# Side-chain requirements of a minibinder against a DUF6036 domain-containing protein

A binding site built largely from loops poses a mixed chemical problem: exposed backbone groups, charges and nonpolar side chains lie close together, and a partner must compensate for the water it displaces from the polar ones. Here an 87-residue helical minibinder faces such a site on a DUF6036 domain-containing protein. All structures and outcomes are computational predictions, untested by experiment.

Target sequence: MIYRLDKNQLLDILEEWNRFLKRKVHLIACGGTAMTLLGVKPSTKDVDFMTPNIQEYEYLTKQLRVLGYEAMTGSGWKRSGEIFQFDIFRGNSIHTTGLLASPLEKGRHTVFKEYSSLYIGILNEYDLISSKLMRGTRVDFEDCLSLAEARIAHINIDRLVEHFYEMVSYDIAEDRLKPHIQHFIELLREKGLYD

Starting binder sequence: STEEAIRNFAQFLAGNPRKGIEELIRILEERMRRGEGDREKDEKLVRVLKRIQERVDQRGENANGEEISKELIEVYKEILREIEESQ

Co-folded model of the target and the binder:
Amino acid sequence: MIYRLDKNQLLDILEEWNRFLKRKVHLIACGGTAMTLLGVKPSTKDVDFMTPNIQEYEYLTKQLRVLGYEAMTGSGWKRSGEIFQFDIFRGNSIHTTGLLASPLEKGRHTVFKEYSSLYIGILNEYDLISSKLMRGTRVDFEDCLSLAEARIAHINIDRLVEHFYEMVSYDIAEDRLKPHIQHFIELLREKGLYD
Amino acid sequence: STEEAIRNFAQFLAGNPRKGIEELIRILEERMRRGEGDREKDEKLVRVLKRIQERVDQRGENANGEEISKELIEVYKEILREIEESQ
Repeated sequence: MIYRLDKNQLLDILEEWNRFLKRKVHLIACGGTAMTLLGVKPSTKDVDFMTPNIQEYEYLTKQLRVLGYEAMTGSGWKRSGEIFQFDIFRGNSIHTTGLLASPLEKGRHTVFKEYSSLYIGILNEYDLISSKLMRGTRVDFEDCLSLAEARIAHINIDRLVEHFYEMVSYDIAEDRLKPHIQHFIELLREKGLYD
Repeated sequence: STEEAIRNFAQFLAGNPRKGIEELIRILEERMRRGEGDREKDEKLVRVLKRIQERVDQRGENANGEEISKELIEVYKEILREIEESQ
């Protein structure tokens, strides 16, 4: 797939940013990017990072403009000559999905790599799965199932259900979204990952 | 009409998502104060609106205002439906 980035290509981009930055910036990988850094998926179509600290977001995006990136609609950033778009989410939301707490809080992410300026974390499984289930495409369900198969020892499914219900309690579409976790539970049972 | 009211609110939201949120919260809180409608549902809608407000407050220069406006329109539609049911 000519529009996908593997783990090494992601790291090459991040290393370029790190060499350019002169201040600490915390990036928390989410979506397909998190899946790729965890090794659950071989590649990602989109590069998705949260920048929960607002001052760090403002610094980072200013520096990305110096590197030749331009802001796109929404949270997107793109540079001429690159076919990939980067989503850099400001604050504690992924698009319109607000997390229950800052991903920078202890236990809300795992450290993937610390460079001289860049801190790269990976969103914890509860927020990662829940945010994908809120969107709830066929690929999102497949991704969540792959993540669960690879990391079931790190996931308490009953706590995931409670986490998802709490998240959707803040969404006008709660009634439409609640079935998403039920469908995911059915998939887990089919794979023998949940009783 | 209901469709015209939704269109007018959508125009208001295009430049004023924060004010749209404040207005919807005001409407819901007034209904609860007067004991009208379903209090539990109105309390949930206020909770939804306050969460949207947090996202608006965190929004940067390239945040997607259209998605926030769509959310607010859905909340507004639900409020209108509830008002019709209480009459």

Each mutant is made from the running best, initially the starting binder, and compared with it. Residues belong to the binder unless identified as the target's.

## 1. E to N at position 54

E to N at position 54 is predicted to impair binding. E54, in helix 3, has no stable target contact, yet the mutant cannot be placed reliably. The contacts offer no explanation, although asparagine's low helix propensity may matter.

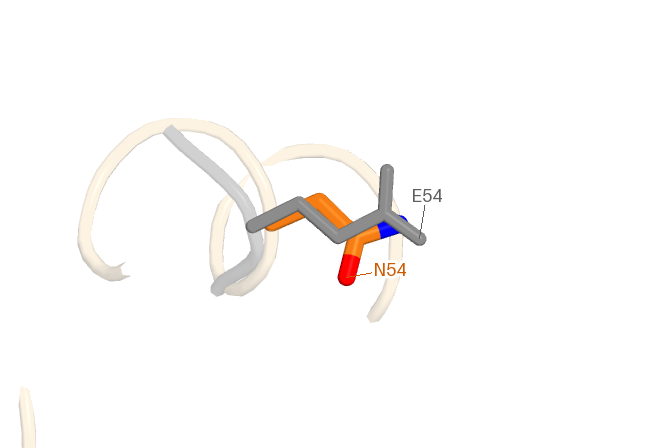
E to N at position 54, overlaid on the earlier pose, with the old side chain gray and the new one orange; target residues, blue elsewhere, are too distant to appear. Only one of the repeated predictions is pictured each time, with dashes for its possible hydrogen bonds; only those that persist from model to model count as bonds in the text.

## 2. R to Y at position 55 and N to Y at position 64

With tyrosine replacing both R55 and N64, predicted binding is weaker. R55, in helix 3, lies against target T96 and hydrogen-bonds to its backbone, whereas loop residue N64 has no lasting contact. The mutant's placement is uncertain. Losing the arginine's hydrogen bond is a plausible cause, but neither mutation is tested alone.

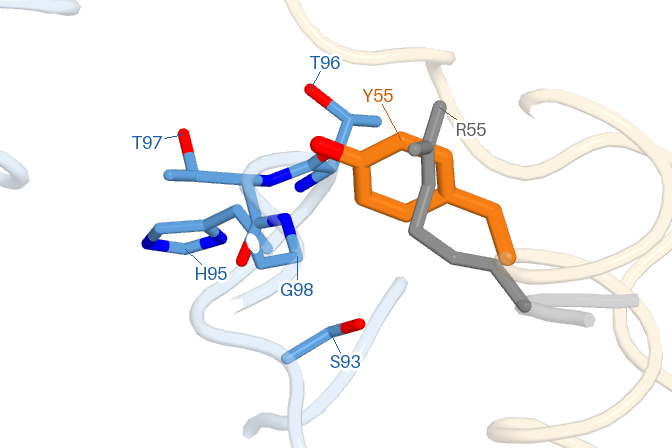
R to Y at position 55, overlaid on the earlier pose, with target S93, H95, T96, T97 and G98.

## 3. E to F at position 23

The mutant with E to F at position 23 scores below the running best. This helix 2 glutamate makes no persistent target contact, so the interface does not explain why the mutant lacks a well-defined binding mode.

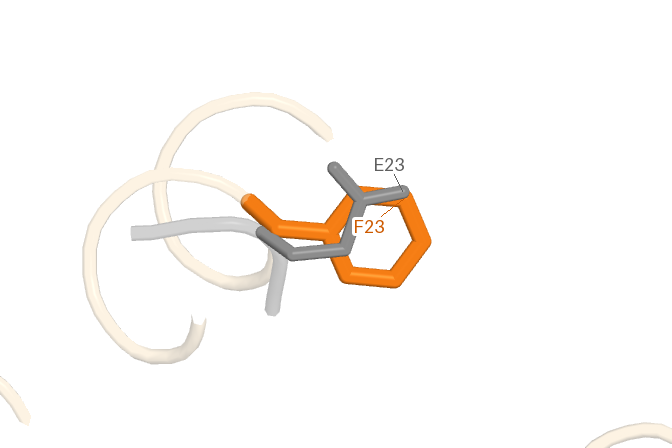
E to F at position 23, with no target residue near enough to draw.

## 4. K to E at position 19 and E to P at position 61

Together, K to E at position 19 and E to P at position 61 are predicted to improve binding. Position 19, in helix 2, has no stable contact before or after. Loop residue E61 gives up a salt bridge to target R65, and proline adds no contact. Proline may stiffen the loop, though the charge reversal could also contribute. Both mutations are carried forward.

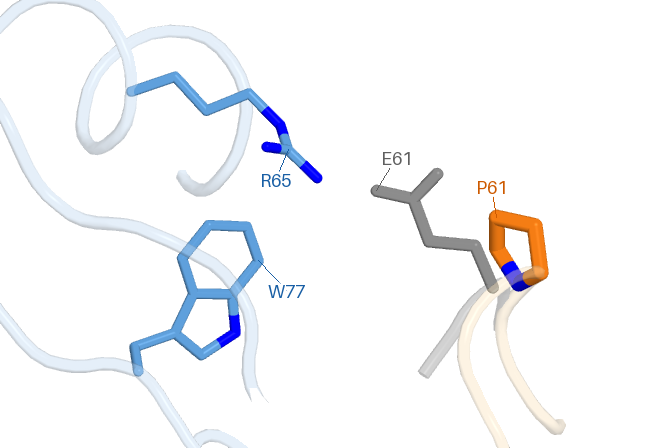
E to P at position 61, with target R65 and W77.

## 5. A to L at position 63

A to L at position 63 is predicted to be deleterious. The loop alanine grazes target G74, while leucine finds no steady partner, and E78 loses contact with target I172. The loop may accommodate a small residue more easily.

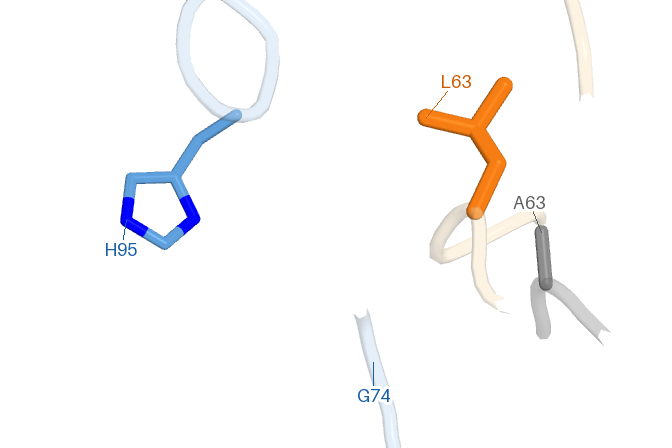
A to L at position 63, with target G74 and H95.

## 6. V to I at position 48 and R to E at position 59

Combining V to I at position 48 with R to E at position 59 weakens predicted binding. In helix 3, I48 keeps valine's contact with target Y170 and also reaches target I172. E59 rests on target I54, abandoning the hydrogen bond from the R59 backbone to target R90. Q58 loses its hydrogen bonds to target R90 and N92, and new ones from R51 and N62 apparently do not compensate.

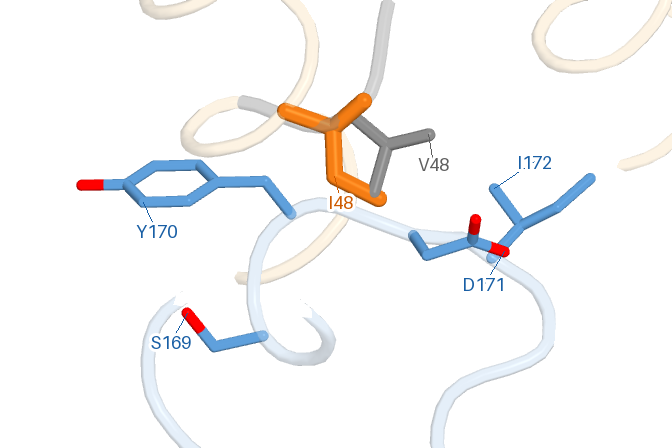
V to I at position 48, with target S169, Y170, D171 and I172.

## 7. R to M at position 51 and A to V at position 63

Predicted binding is far weaker with R to M at position 51 and A to V at position 63. Beforehand, R51 in helix 3 leans on target Y170 and A63 brushes target G74; afterwards, no reliable complex emerges. Methionine lacks arginine's flat end group and valine adds bulk to the loop, so either could be responsible.

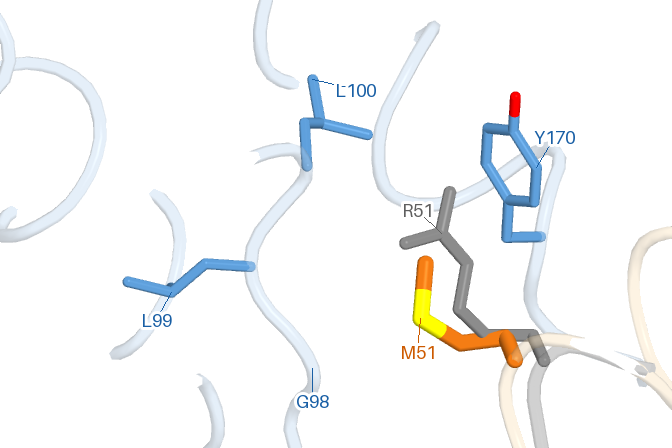
R to M at position 51, with target G98, L99, L100 and Y170.

## 8. V to I at position 48

On its own, V to I at position 48 is predicted to be beneficial. The extra carbon extends the contact from target Y170 to target I172, probably covering this nonpolar patch more fully. By comparison, R to E at position 59 appears to be the liability in mutant 6. I48 joins the running best.

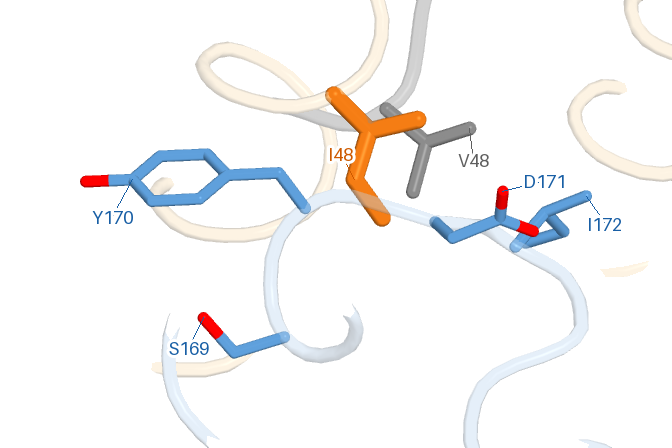
V to I at position 48, beside target S169, Y170, D171 and I172.

## 9. V to E at position 75

V to E at position 75 is predicted to impair binding severely. V75, in helix 4, sits against target I172, and the mutant has no dependable placement. A carboxylate there would presumably shed water without gaining a polar partner.

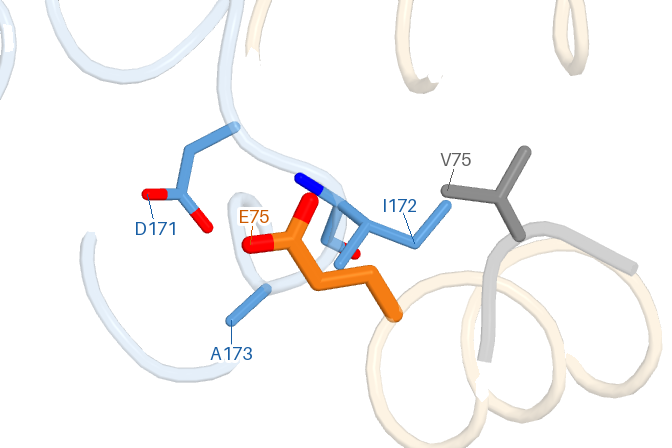
V to E at position 75, overlaid on the earlier pose, with target D171, I172 and A173.

## 10. E to Y at position 74 and V to M at position 75

The mutant carrying E to Y at position 74 and V to M at position 75 scores far below the running best. Both original residues touch target I172, and replacing them leaves the binding mode unresolved. The larger side chains may crowd that isoleucine, although their effects cannot be separated.

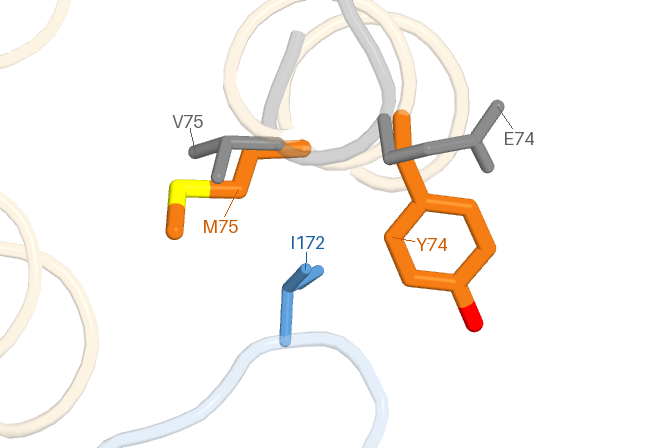
E to Y at position 74 and V to M at position 75, overlaid on the earlier pose, with target I172.

## 11. R to F at position 51

R to F at position 51 makes predicted binding much stronger. In the running best, R51 hydrogen-bonds to the backbone of target L99 and L100 and contacts target L100 and Y170. Phenylalanine instead lies against target G98 and Y170. Meanwhile, R47 gains hydrogen bonds to target S169, and R55 shifts its packing from target S93 and T96 to G98.

A flat, rigid ring plausibly suits a surface formed by glycine and tyrosine, and it costs less to bury than a charge. Flexible methionine, tried only alongside another mutation, lacks that shape. F51 is retained.

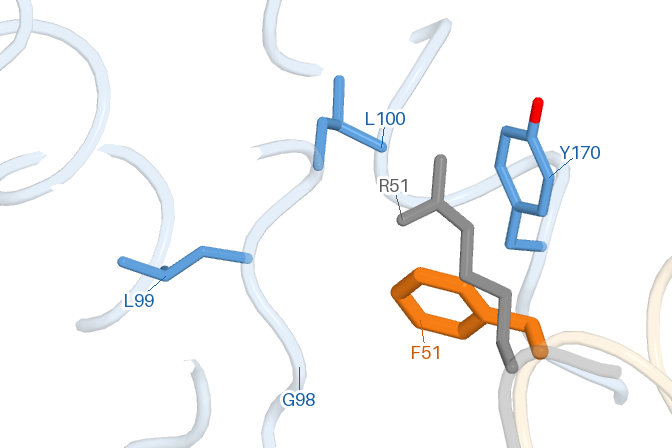
R to F at position 51, with target G98, L99, L100 and Y170.

## 12. K to I at position 44

K to I at position 44 is predicted to be strongly deleterious. K44, in helix 3, forms a salt bridge with target E174 that isoleucine cannot make. The mutant has no well-determined orientation, suggesting that this charge pair helps anchor the helix.

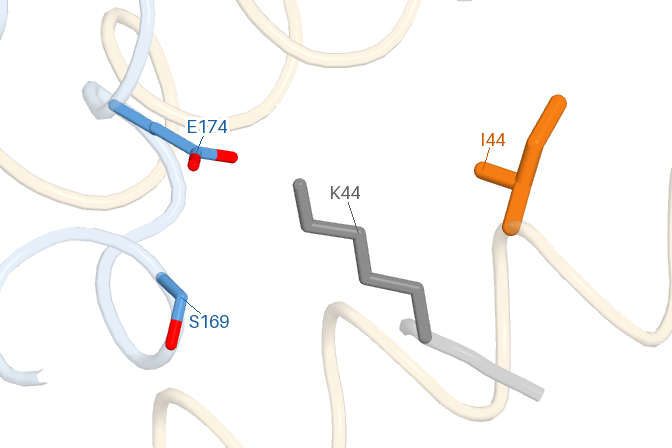
K to I at position 44, overlaid on the earlier pose, with target S169 and E174.

## 13. R to Q at position 59 and I to V at position 68

With R to Q at position 59 and I to V at position 68, the mutant scores above the running best. R59 bonds to target R90 through its own backbone, whereas Q59 hydrogen-bonds to target S93 and the backbone of target H95. I48 gains contact with target D171 and R55 returns to target S93 and T96, while N62 loses a backbone hydrogen bond and E78 leaves target I172.

An amide, both donor and acceptor, may suit this polar loop better than arginine or glutamate. Position 68, in helix 4, has no stable contact in either form but could contribute indirectly. Both mutations are kept.

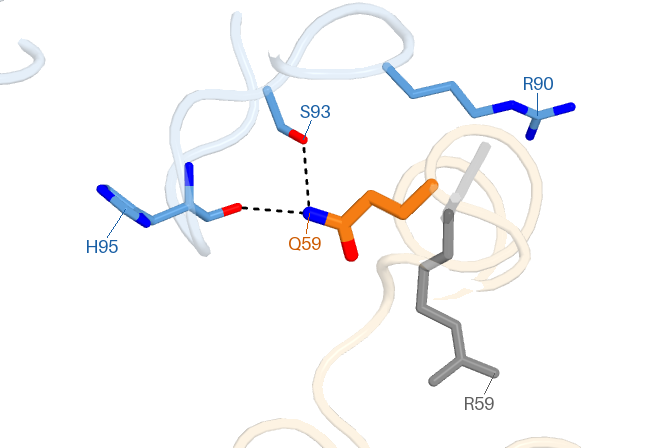
R to Q at position 59, with target R90, S93 and H95.

## 14. K to Y at position 44

Predicted binding falls sharply with K to Y at position 44. The salt bridge to target E174 is again removed, and the complex again becomes uncertain. Neither an aliphatic nor an aromatic replacement serves, which points to a need for positive charge.

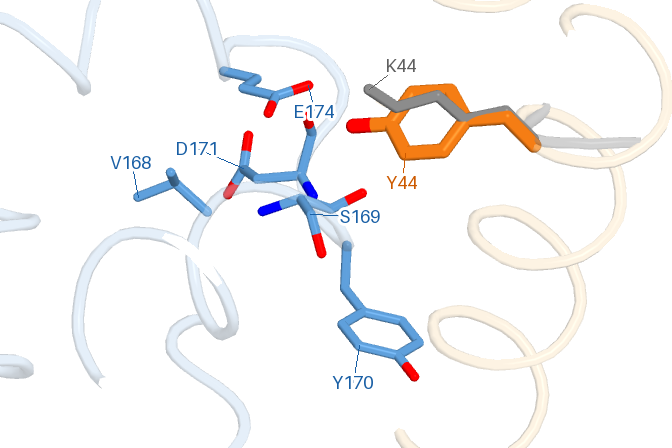
K to Y at position 44, overlaid on the earlier pose, with target V168, S169, Y170, D171 and E174.

## 15. F to W at position 51

F to W at position 51 is predicted to impair binding greatly. Tryptophan still meets target Y170 but trades target G98 for L99. I48 loses target D171, and R55 stops packing against target S93 and T96, while Q59 and E78 gain contacts. The larger ring probably disturbs the fit of its neighbours.

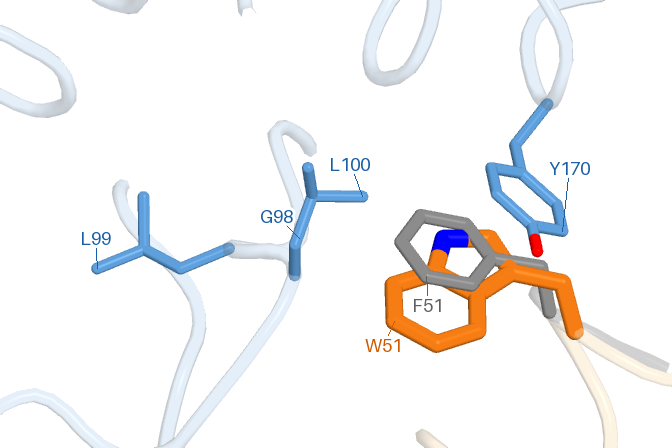
F to W at position 51, with target G98, L99, L100 and Y170.

## 16. E to Y at position 71

E to Y at position 71 gives weaker predicted binding. E71, in helix 4, only skims target T96 and I172, whereas tyrosine presses against target D171 and I172 and hydrogen-bonds to the latter's backbone. However, I48 and E74 lose target I172, and N62 loses target G74. The ring seems to displace contacts worth more than those it adds.

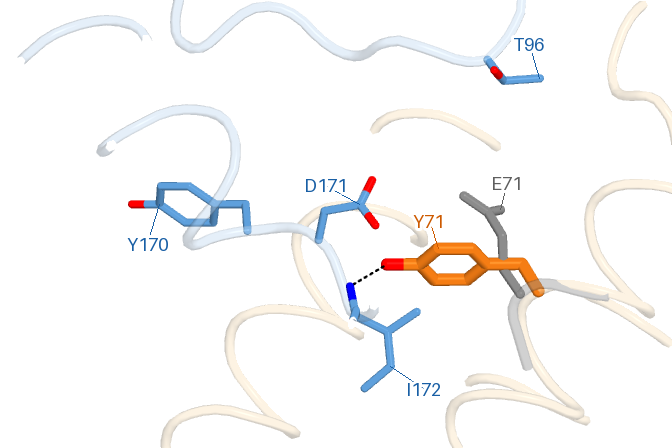
E to Y at position 71, with target T96, Y170, D171 and I172.

## 17. Q to Y at position 58 and E to V at position 74

Q to Y at position 58 with E to V at position 74 is predicted to be highly deleterious. Q58 lies along target G91 and N92 and hydrogen-bonds with target R90 and N92, while E74 touches target I172. Neither replacement holds a contact. The binder shifts, and R55 loses its bond to the backbone of target T96. Either mutation could drive this movement.

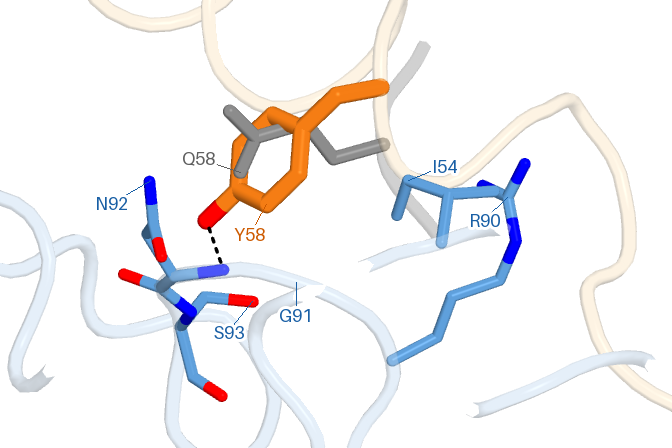
Q to Y at position 58, with target I54, R90, G91, N92 and S93.

## The final design and what the target favors

Mutant 13 is the overall best, with a confidently modelled interface and far stronger predicted binding than the start. Its new residues are E19, I48, F51, Q59, P61 and V68.

Final binder sequence: STEEAIRNFAQFLAGNPREGIEELIRILEERMRRGEGDREKDEKLVRILKFIQERVDQQGPNANGEEVSKELIEVYKEILREIEESQ

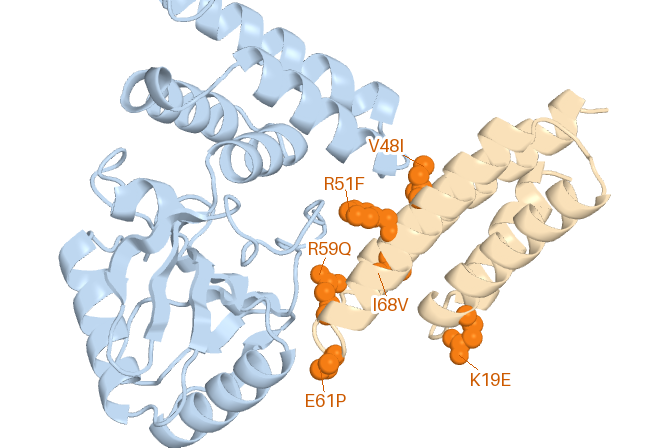
The final complex, with the target pale blue, the binder pale orange and side chains that differ from the start as orange spheres.

The predictions favor closely fitted nonpolar side chains around target Y170 and I172: isoleucine at position 48, phenylalanine at 51 and valine at 75. Beside this patch, they favor a positive charge at position 44 to pair with target E174, with R47 bonding to target S169. Along the target stretch from R90 to T96, they favor hydrogen-bonding residues, namely R55, Q58 and Q59, although that evidence comes from paired mutations.

The predictions argue against removing the charge at position 44, placing an acid at 75 or probably 59, and enlarging the ring at 51. Extra bulk at 63, at 71, or at 74 and 75 together is also disfavored. A larger side chain appears to help only when it leaves the rest of the interface well fitted.